# Antibody Fv swaps against the MAGI2 PDZ domain

The target was a PDZ domain of human membrane-associated guanylate kinase, WW and PDZ domain-containing protein 2 (MAGI2).

Target sequence: STTLKKSNMGFGFTIIGGDEPDEFLQVKSVIPDGPAAQDGKMETGDVIVYINEVCVLGHTHADVVKLFQSVPIGQSVNLVLCRGY

Starting Fv, numbered sequentially along each chain: VH: QVQLQESGAELMKPGASVKLSCKTSGYTFTSANMEWLKQRPGHGLEWVGEIITRSGITKYNEKFKGRATFTADTSSNMAYMQLSSLTTEDSAIYYCARDGTKEPLGMDYWGQGTSVTVSS VL: DIVMTQSPSSLSVSAGEKVTLSCKSSQSLYSFLVEKNLLAWYQQKPGQAPKLLIYGASTRYSGVPDRFTGSGSGTDFTLTISSVQAEDLAVYYCQNPLYPPETFGAGTKLELK

In silico complex, binder last:
């Protein structure tokens, strides 16, 4: 679990996946010097499971992008991540 | 091939309710969200809202909140929009459209449109 | 609400000419999450539903001819048709596909002489 505060450059990570029903959304990269990097908990390949108590497994790429985009700058989100083998 | 087939034209009186349908084929219904749009001459395209077909979660444009209701039936691959308390301002062509299944995104397949006419 | 402003409202050109259509949003459409500007362009021919041309500001949708090019970033976007064909007669719309309510520009009508 981690809490990230949105900056004017976003949360400091990018995502991939969620294009097919069986495909999870995963962290693609962690941007140097951004909120996620400064927090230090997020890694490439992490599966995004919860955004603020909403389970996003089974949600589409577009849904998750819209969820993150709607967060105002300066507001925090709680993320639950899963790291597989 | 992906197809969205909308229900036929509707002639309605003010104060009534109408339920429009959108039958989908050619793709996994729950792999994409369904969008509803309104088009009137002089007013362009206007987003009514969307339904996440996998979960049933809905989002509405505030202009239509309380009057528009979206549902989806995954067993029949059908999406529905009900619009209540109709006025002449609701006369328009209404589209269903699939929000794309790939990275970001636009509505890649549209129904043919349903004409709704509301007159006294 | 994000306002999408398109210009010109209409134009008339000869086949083979290059045309450039403008779309401006009242707020940036750039997403740091996907590292893209999330703007879509649609073509609507008379009597038909809109068809997706461009997504992510610059990515051509499958089957769209190479003569259509999307460009721009932030709040300023363009659609360029490098050599207009007779079948390109349509109204062209840009769209904010993310920030609710999702919004469209008023359209640019392209006519051929």
């Amino acid at each position: 679990s981690t809490t990230l505060k949105k900056s004017n450059m976003g949360f400091g990570f990018t995502i991939i996946g969620g294009d097919e029903p069986d495909e999870f959304l995963q962290v693609k990269s962690v941007i140097p010097d951004g909120p996620a990097a400064q927090d230090g908990k997020m890694e490439t390949g992490d599966v995004i499971v919860y955004i603020n108590e909403v389970c996003v497994l089974g949600h589409t790429h577009a849904d998750v992008v819209k969820l993150f985009q709607s967060v105002p700058i300066g507001q925090s989100v709680n993320l639950v991540l899963c790291r597989g083998y | 091939q992906v197809q969205l087939q909308e229900s036929g034209a509707e002639l309605m009186k003010p104060g009534a309710s109408v339920k429009l349908s959108c039958k989908t084929s050619g793709y996994t219904f729950t792999s994409a969200n369904m969008e509803w749009l309104k088009q009137r001459p002089g007013h362009g395209l206007e987003w009514v809202g969307e339904i996440i077909t996998r979960s049933g979660i809905t989002k509405y444009n505030e202009k239509f909140k309380g009057r528009a209701t979206f549902t989806a039936d995954t067993s029949s691959n059908m999406a529905y929009m009900q619009l209540s308390s109709l006025t002449t301002e609701d006369s328009a062509i209404y589209y269903c459209a699939r929000d794309g299944t790939k990275e970001p995104l636009g509505m890649d397949y549209w129904g043919q449109g349903t004409s709704v006419t509301v007159s006294s | 609400d994000i306002v999408m402003t398109q210009s010109p409202s209409s134009l008339s050109v000869s086949a083979g000419e290059k045309v450039t259509l403008s779309c401006k949003s009242s707020q940036s459409l750039y997403s740091f999450l996907v590292e893209k500007n999330l703007l879509a362009w649609y073509q609507q021919k008379p009597g038909q539903a809109p068809k997706l041309l461009i997504y992510g500001a610059s990515t051509r949708y499958s089957g769209v001819p190479d003569r259509f090019t999307g460009s721009g970033s932030g709040t300023d976007f363009t659609l360029t048709i490098s050599s207009v064909q007779a079948e390109d007669l349509a109204v062209y719309y840009c769209q904010n596909p993310l920030y609710p309510p999702e919004t469209f520009g008023a359209g640019t009508k392209l006519e051929l002489k």

Nothing was measured in the lab; every structure and outcome here is a computed prediction.

## Round 1: heavy N33L, E50Y and L105I

Heavy N33 in CDR-H1 grazed target T60 and D63, heavy E50 in CDR-H2 formed a salt bridge with target K66, and heavy L105 in CDR-H3 lay against target A62. This variant was predicted to bind better and became the baseline.

The pose shifted. Heavy L33 and Y50 both packed on K66, while heavy I105 had no steady contact. CDR-H2 gained contacts with target H59 and L67, though a few others were lost. With other acidic residues still pairing with K66, covering its hydrocarbon stem may have been worth more than another charge.

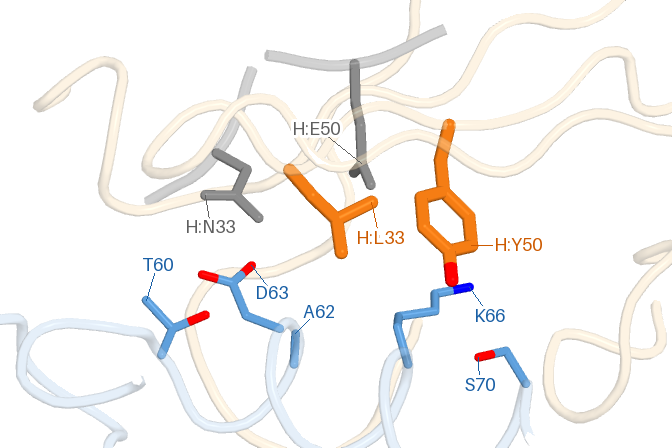
Heavy N33L and E50Y near target D63 and K66, with old side chains gray, new ones orange and target residues blue. Here and below, any dashes link polar atoms that lie close in one sampled model; the text goes by what most predictions agree on, which may be fewer bonds.

## Round 2: heavy I57V and light L98Y

Heavy I57 in CDR-H2 rested on target V54 and L67, and light L98 in CDR-L3 on target Q69. The variant seemed, in the prediction, to bind about as strongly as the baseline, which stayed.

The shorter heavy V57 hardly reached its partners, while light Y98 covered target V65 and Q69, and light Y99 settled against Q69. Lost and gained packing may have cancelled.

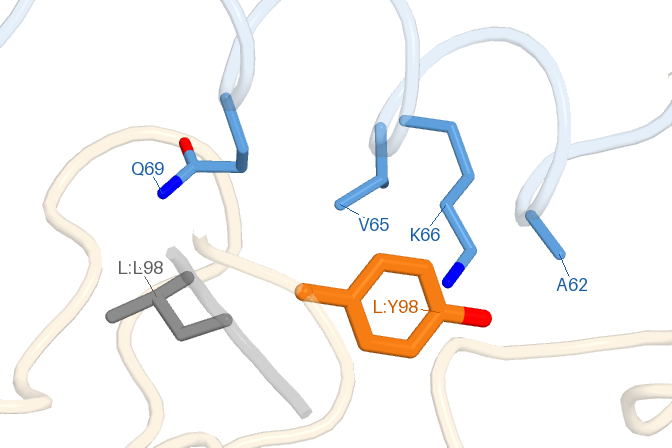
Light L98Y beside target V65, K66 and Q69.

## Round 3: heavy Y50D and R54N, light E35Y

Heavy Y50 packed on target K66. Heavy R54 in CDR-H2 lay along target G58 and H59, hydrogen bonding to the G58 backbone. Light E35 in CDR-L1 touched target T14 and paired with target K28. The mutant looked like a large step backward in predicted binding and was dropped.

No reliable pose emerged. Removing the aromatic cover from K66 was one possible cause.

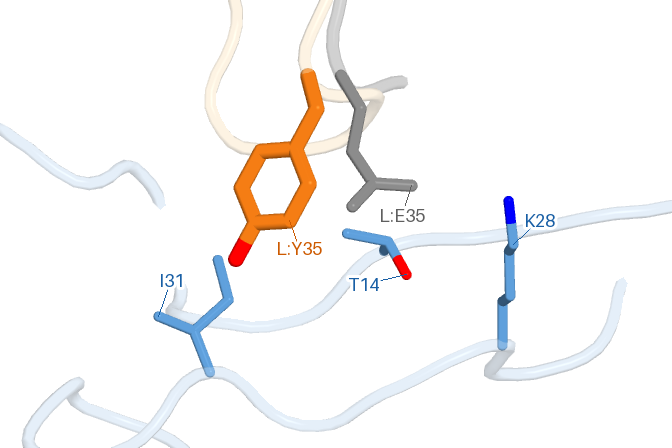
Light E35Y laid onto the baseline pose near target T14, K28 and I31.

## Round 4: heavy I52Y and D99W, light F32S

Heavy I52 in CDR-H2 packed on target D63 and L67, heavy D99 in CDR-H3 formed a salt bridge with target K66, and light F32 in CDR-L1 lay against target M9 and I31. These swaps severely impaired predicted binding and were discarded.

The complex could not be placed with confidence. Bulky rings may have crowded the target helix, while a charge partner for K66 and a hydrophobic contact were also removed.

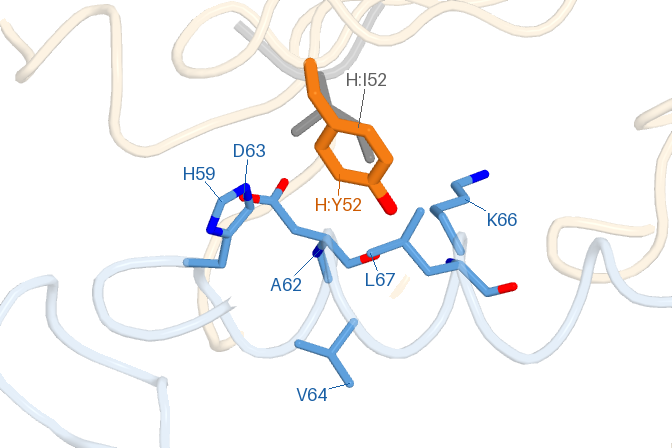
Heavy I52Y laid onto the baseline pose by target D63, K66 and L67.

## Round 5: heavy E103Y, light F32E and L33F

Heavy E103 in CDR-H3 only brushed target H61, and light F32 packed on target M9 and I31. Light L33 sat between strand and helix, against target F13, I15, V65 and F68, with a backbone hydrogen bond to I15. For this variant, computed binding was far worse, and the baseline stood.

There was no trustworthy pose. Phenylalanine may have overfilled the leucine's pocket, and glutamate would be a poor partner for nonpolar M9 and I31.

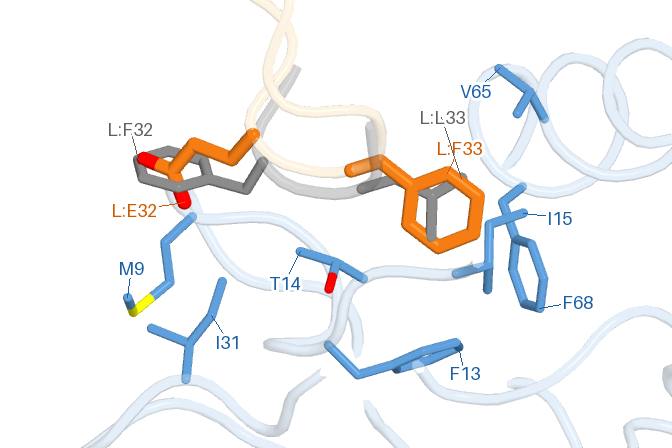
Light L33F and F32E with target M9, F13, I15, I31, V65 and F68.

## Round 6: heavy I57T and T101H, light L33I

Heavy I57 packed on target V54 and L67, heavy T101 in CDR-H3 skimmed target G18, D19 and T60, and light L33 filled the hydrophobic pocket. The variant appeared to bind much less strongly in the prediction and was set aside.

Its placement was uncertain. Isoleucine branches closer to the backbone than leucine, so the pocket may be selective for shape, although the heavy swaps could also have been responsible.

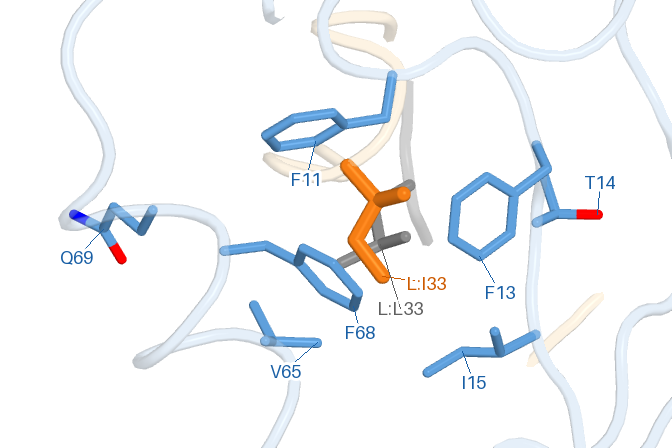
Light L33I among target F13, I15, V65 and F68.

## Round 7: heavy R54E and S55G

Heavy R54 contacted target G58 and H59, and heavy S55 hydrogen bonded to H59. In predicted binding the mutant looked like a wash, so the baseline was kept.

Heavy E54 still packed on H59, but the bond to G58 was gone and heavy G55 made no lasting contact. Those hydrogen bonds probably contributed little, as is common where water can replace them.

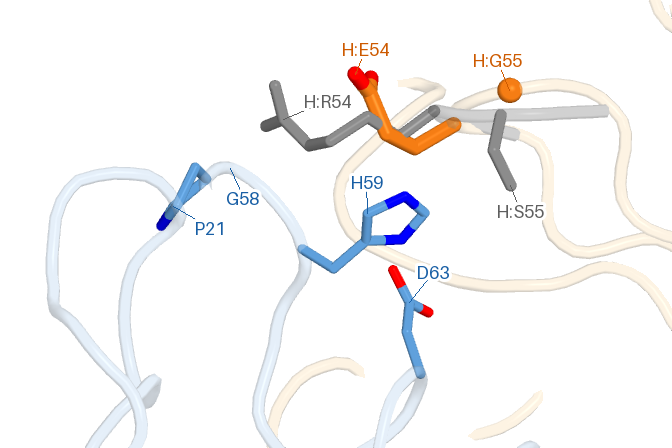
Heavy R54E and S55G beside target G58 and H59.

## Round 8: heavy S31I and light V34S

Heavy S31 in CDR-H1 lightly touched target P21 and T60, as light V34 in CDR-L1 did target I15, H61 and V65. The pair weakened predicted binding and was not adopted.

Heavy I31 packed on P21, while light S34 stayed marginally in touch with H61 and V65. The contacts did not clearly explain the loss, but a polar serine may have suited the pocket's rim poorly.

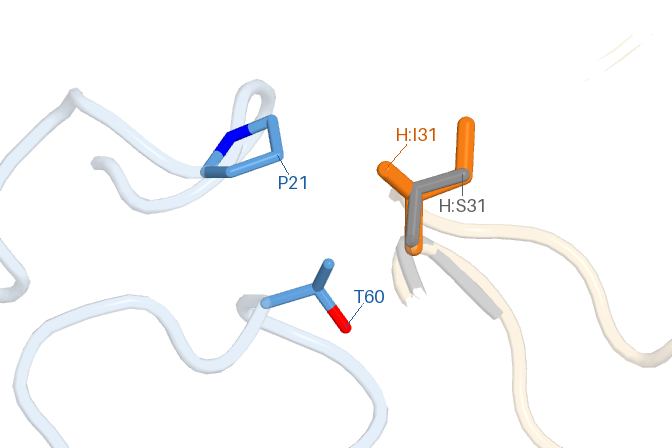
Heavy S31I next to target P21 and T60.

## Round 9: heavy Y50G, I52Y and E103T

Heavy Y50 and I52 lay against the target helix at K66, D63 and L67, and heavy E103 grazed target H61. For this variant, the modelled interface bound far worse, leaving the baseline unchanged.

No dependable pose was found. Glycine would leave K66 less covered, and I52Y, shared with round 4, again may have been too bulky.

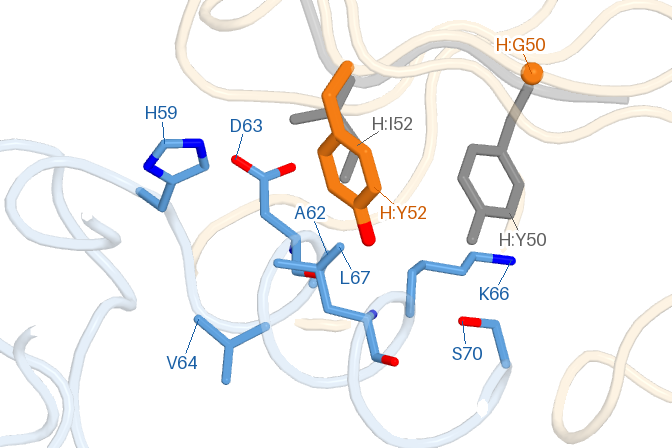
Heavy I52Y and Y50G laid onto the baseline pose along target D63, K66 and L67.

## Round 10: heavy S31T, L33Y and Y50N

Heavy S31 brushed target P21 and T60, while heavy L33 and Y50 packed on target K66. It seemed from the prediction that the variant bound much more weakly than the baseline, and it was dropped.

The pose was unresolved. Both residues covering the lysine had changed, and a tyrosine at heavy 33 apparently did not make up for losing the one at heavy 50.

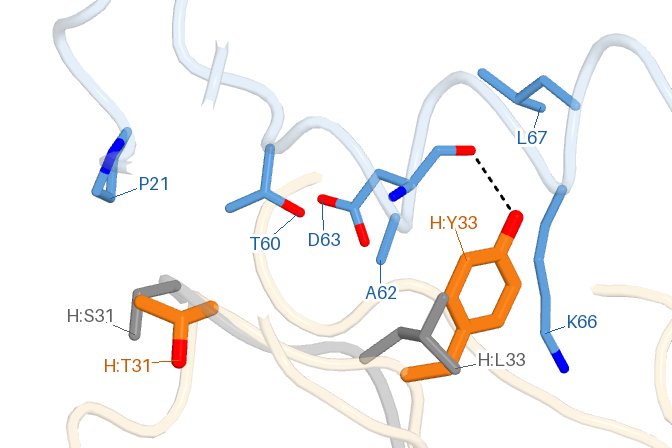
Heavy L33Y and S31T near target P21, T60 and K66.

## Round 11: heavy S55Y, light L98P and Y99I

Heavy S55 hydrogen bonded to target H59, light L98 packed on target Q69, and light Y99 grazed target K6 and Q69. The mutant looked like a major setback for computed binding and was not kept.

No convincing pose resulted. Round 7 suggested the serine's bond was dispensable, so tyrosine's bulk or a proline distorting CDR-L3 seemed likelier causes.

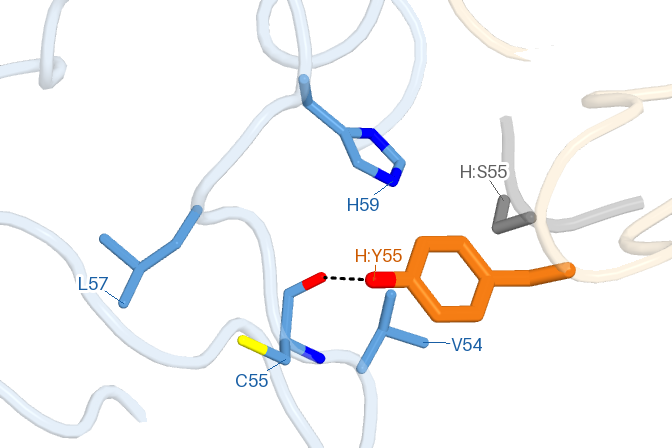
Heavy S55Y near target V54, C55, L57 and H59.

## Round 12: heavy S31I and light L98Q

Heavy S31 had only slight contact with target P21 and T60, and light L98 rested on target Q69. These swaps improved predicted binding and formed the new baseline.

Heavy I31 packed on P21, and its backbone hydrogen bonded to T60. Light Q98 kept the packing on Q69 and added a hydrogen bond, plausibly a good match for that polar residue. Light Y99 also packed there. Since S31I appeared in round 8 too, its partner swaps probably made the difference.

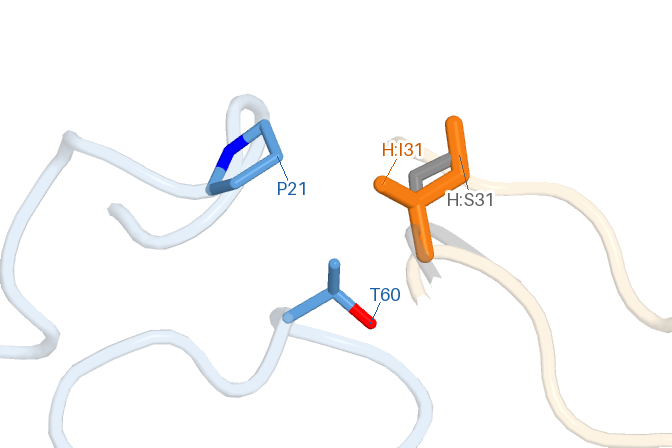
Heavy S31I against target P21 and T60.

## Round 13: heavy Y50N and R54F, light P100A

Heavy Y50 covered target K66, heavy R54 contacted target G58 and H59, and light P100 in CDR-L3 packed on target S70. For this variant, predicted binding was far worse, so the baseline held.

The pose was again unreliable. Every variant lacking heavy Y50 since round 1 had fared this way, suggesting that the ring mattered, though it was never swapped alone.

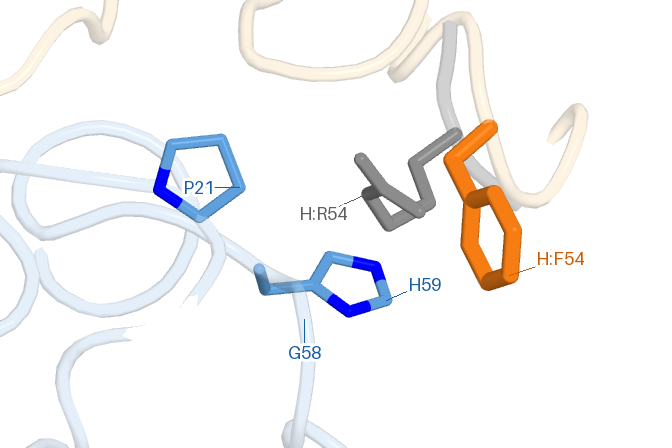
Heavy R54F laid onto the baseline pose near target P21, G58 and H59.

## Round 14: light F32Y, E35D and P97L

Light F32 packed on target M9 and I31, light E35 touched target T14 and paired with target K28, and the backbone of light P97 in CDR-L3 hydrogen bonded to target K66. The variant appeared to bind more strongly in the prediction and became the baseline.

Light Y32 kept the same packing, while light D35 lost the salt bridge and only skimmed T14. The backbones of light L97 and Q98 now bonded to target Q69, and heavy Y50 bonded to the K66 backbone. Light S31 and Y99 lost their hold on Q69, as did light P100 on target S70. Removing the proline may have let CDR-L3 settle better against the helix.

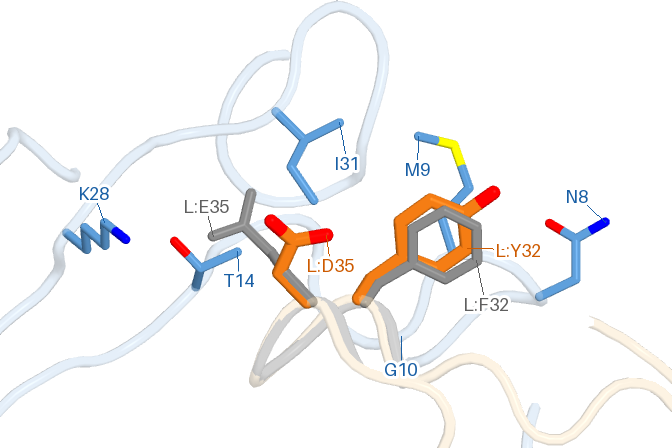
Light F32Y and E35D with target M9, T14, K28 and I31.

## Round 15: heavy I52T, light Y32S and V34L

Heavy I52 packed on target D63 and L67, light Y32 lay on target M9 and I31, and light V34 grazed target I15, H61 and V65. The mutant looked like a large step backward in modelled binding and was discarded.

Heavy T52 kept D63 but lost L67, and light S32 traded ring packing for a hydrogen bond to the M9 backbone. Light L34 packed on H61 and V65. Contacts shifted elsewhere too, with heavy Y50 losing its bond to target K66. The lost hydrophobic packing probably outweighed the gains.

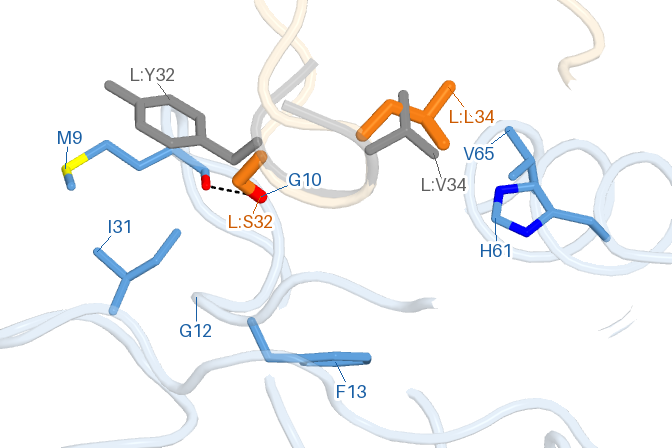
Light Y32S and V34L near target M9, I31, H61 and V65.

## The final design and what the target favors

The round 14 design was the best overall, carrying heavy S31I, N33L, E50Y and L105I with light F32Y, E35D, P97L and L98Q. It was predicted to bind far better than the start, with moderate confidence in its interface.

Final sequence: VH: QVQLQESGAELMKPGASVKLSCKTSGYTFTIALMEWLKQRPGHGLEWVGYIITRSGITKYNEKFKGRATFTADTSSNMAYMQLSSLTTEDSAIYYCARDGTKEPIGMDYWGQGTSVTVSS VL: DIVMTQSPSSLSVSAGEKVTLSCKSSQSLYSYLVDKNLLAWYQQKPGQAPKLLIYGASTRYSGVPDRFTGSGSGTDFTLTISSVQAEDLAVYYCQNLQYPPETFGAGTKLELK

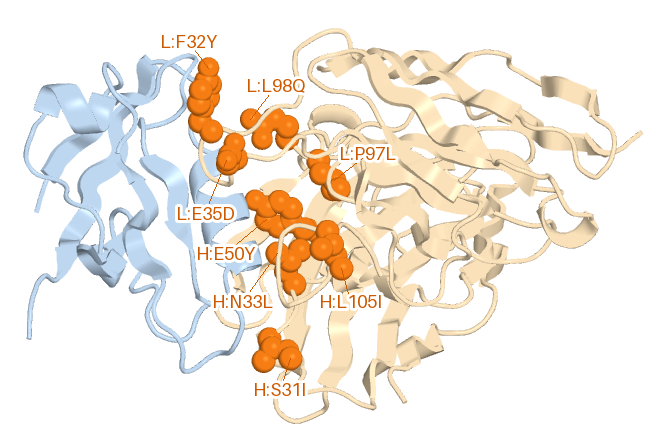
The final complex, with the target pale blue, the binder pale orange and side chains differing from the start as orange spheres.

Because swaps always came in groups, preferences at single positions remained inferences. The predictions favored leucine at light 33, in the pocket of target F13, I15, V65 and F68, and an aromatic at light 32 against target M9 and I31. Around target K66, they favored acidic partners at heavy 35, heavy 99 and light 102, with heavy L33 and Y50 packed alongside. Isoleucine suited heavy 52 against target D63 and L67, and CDR-L3 hydrogen bonds suited target Q69.

The hydrogen bonds from heavy 54 and 55 and the salt bridge to target K28 looked dispensable. The predictions argued against small or polar residues at light 32, replacing light L33 or heavy Y50, and either tyrosine or threonine at heavy 52.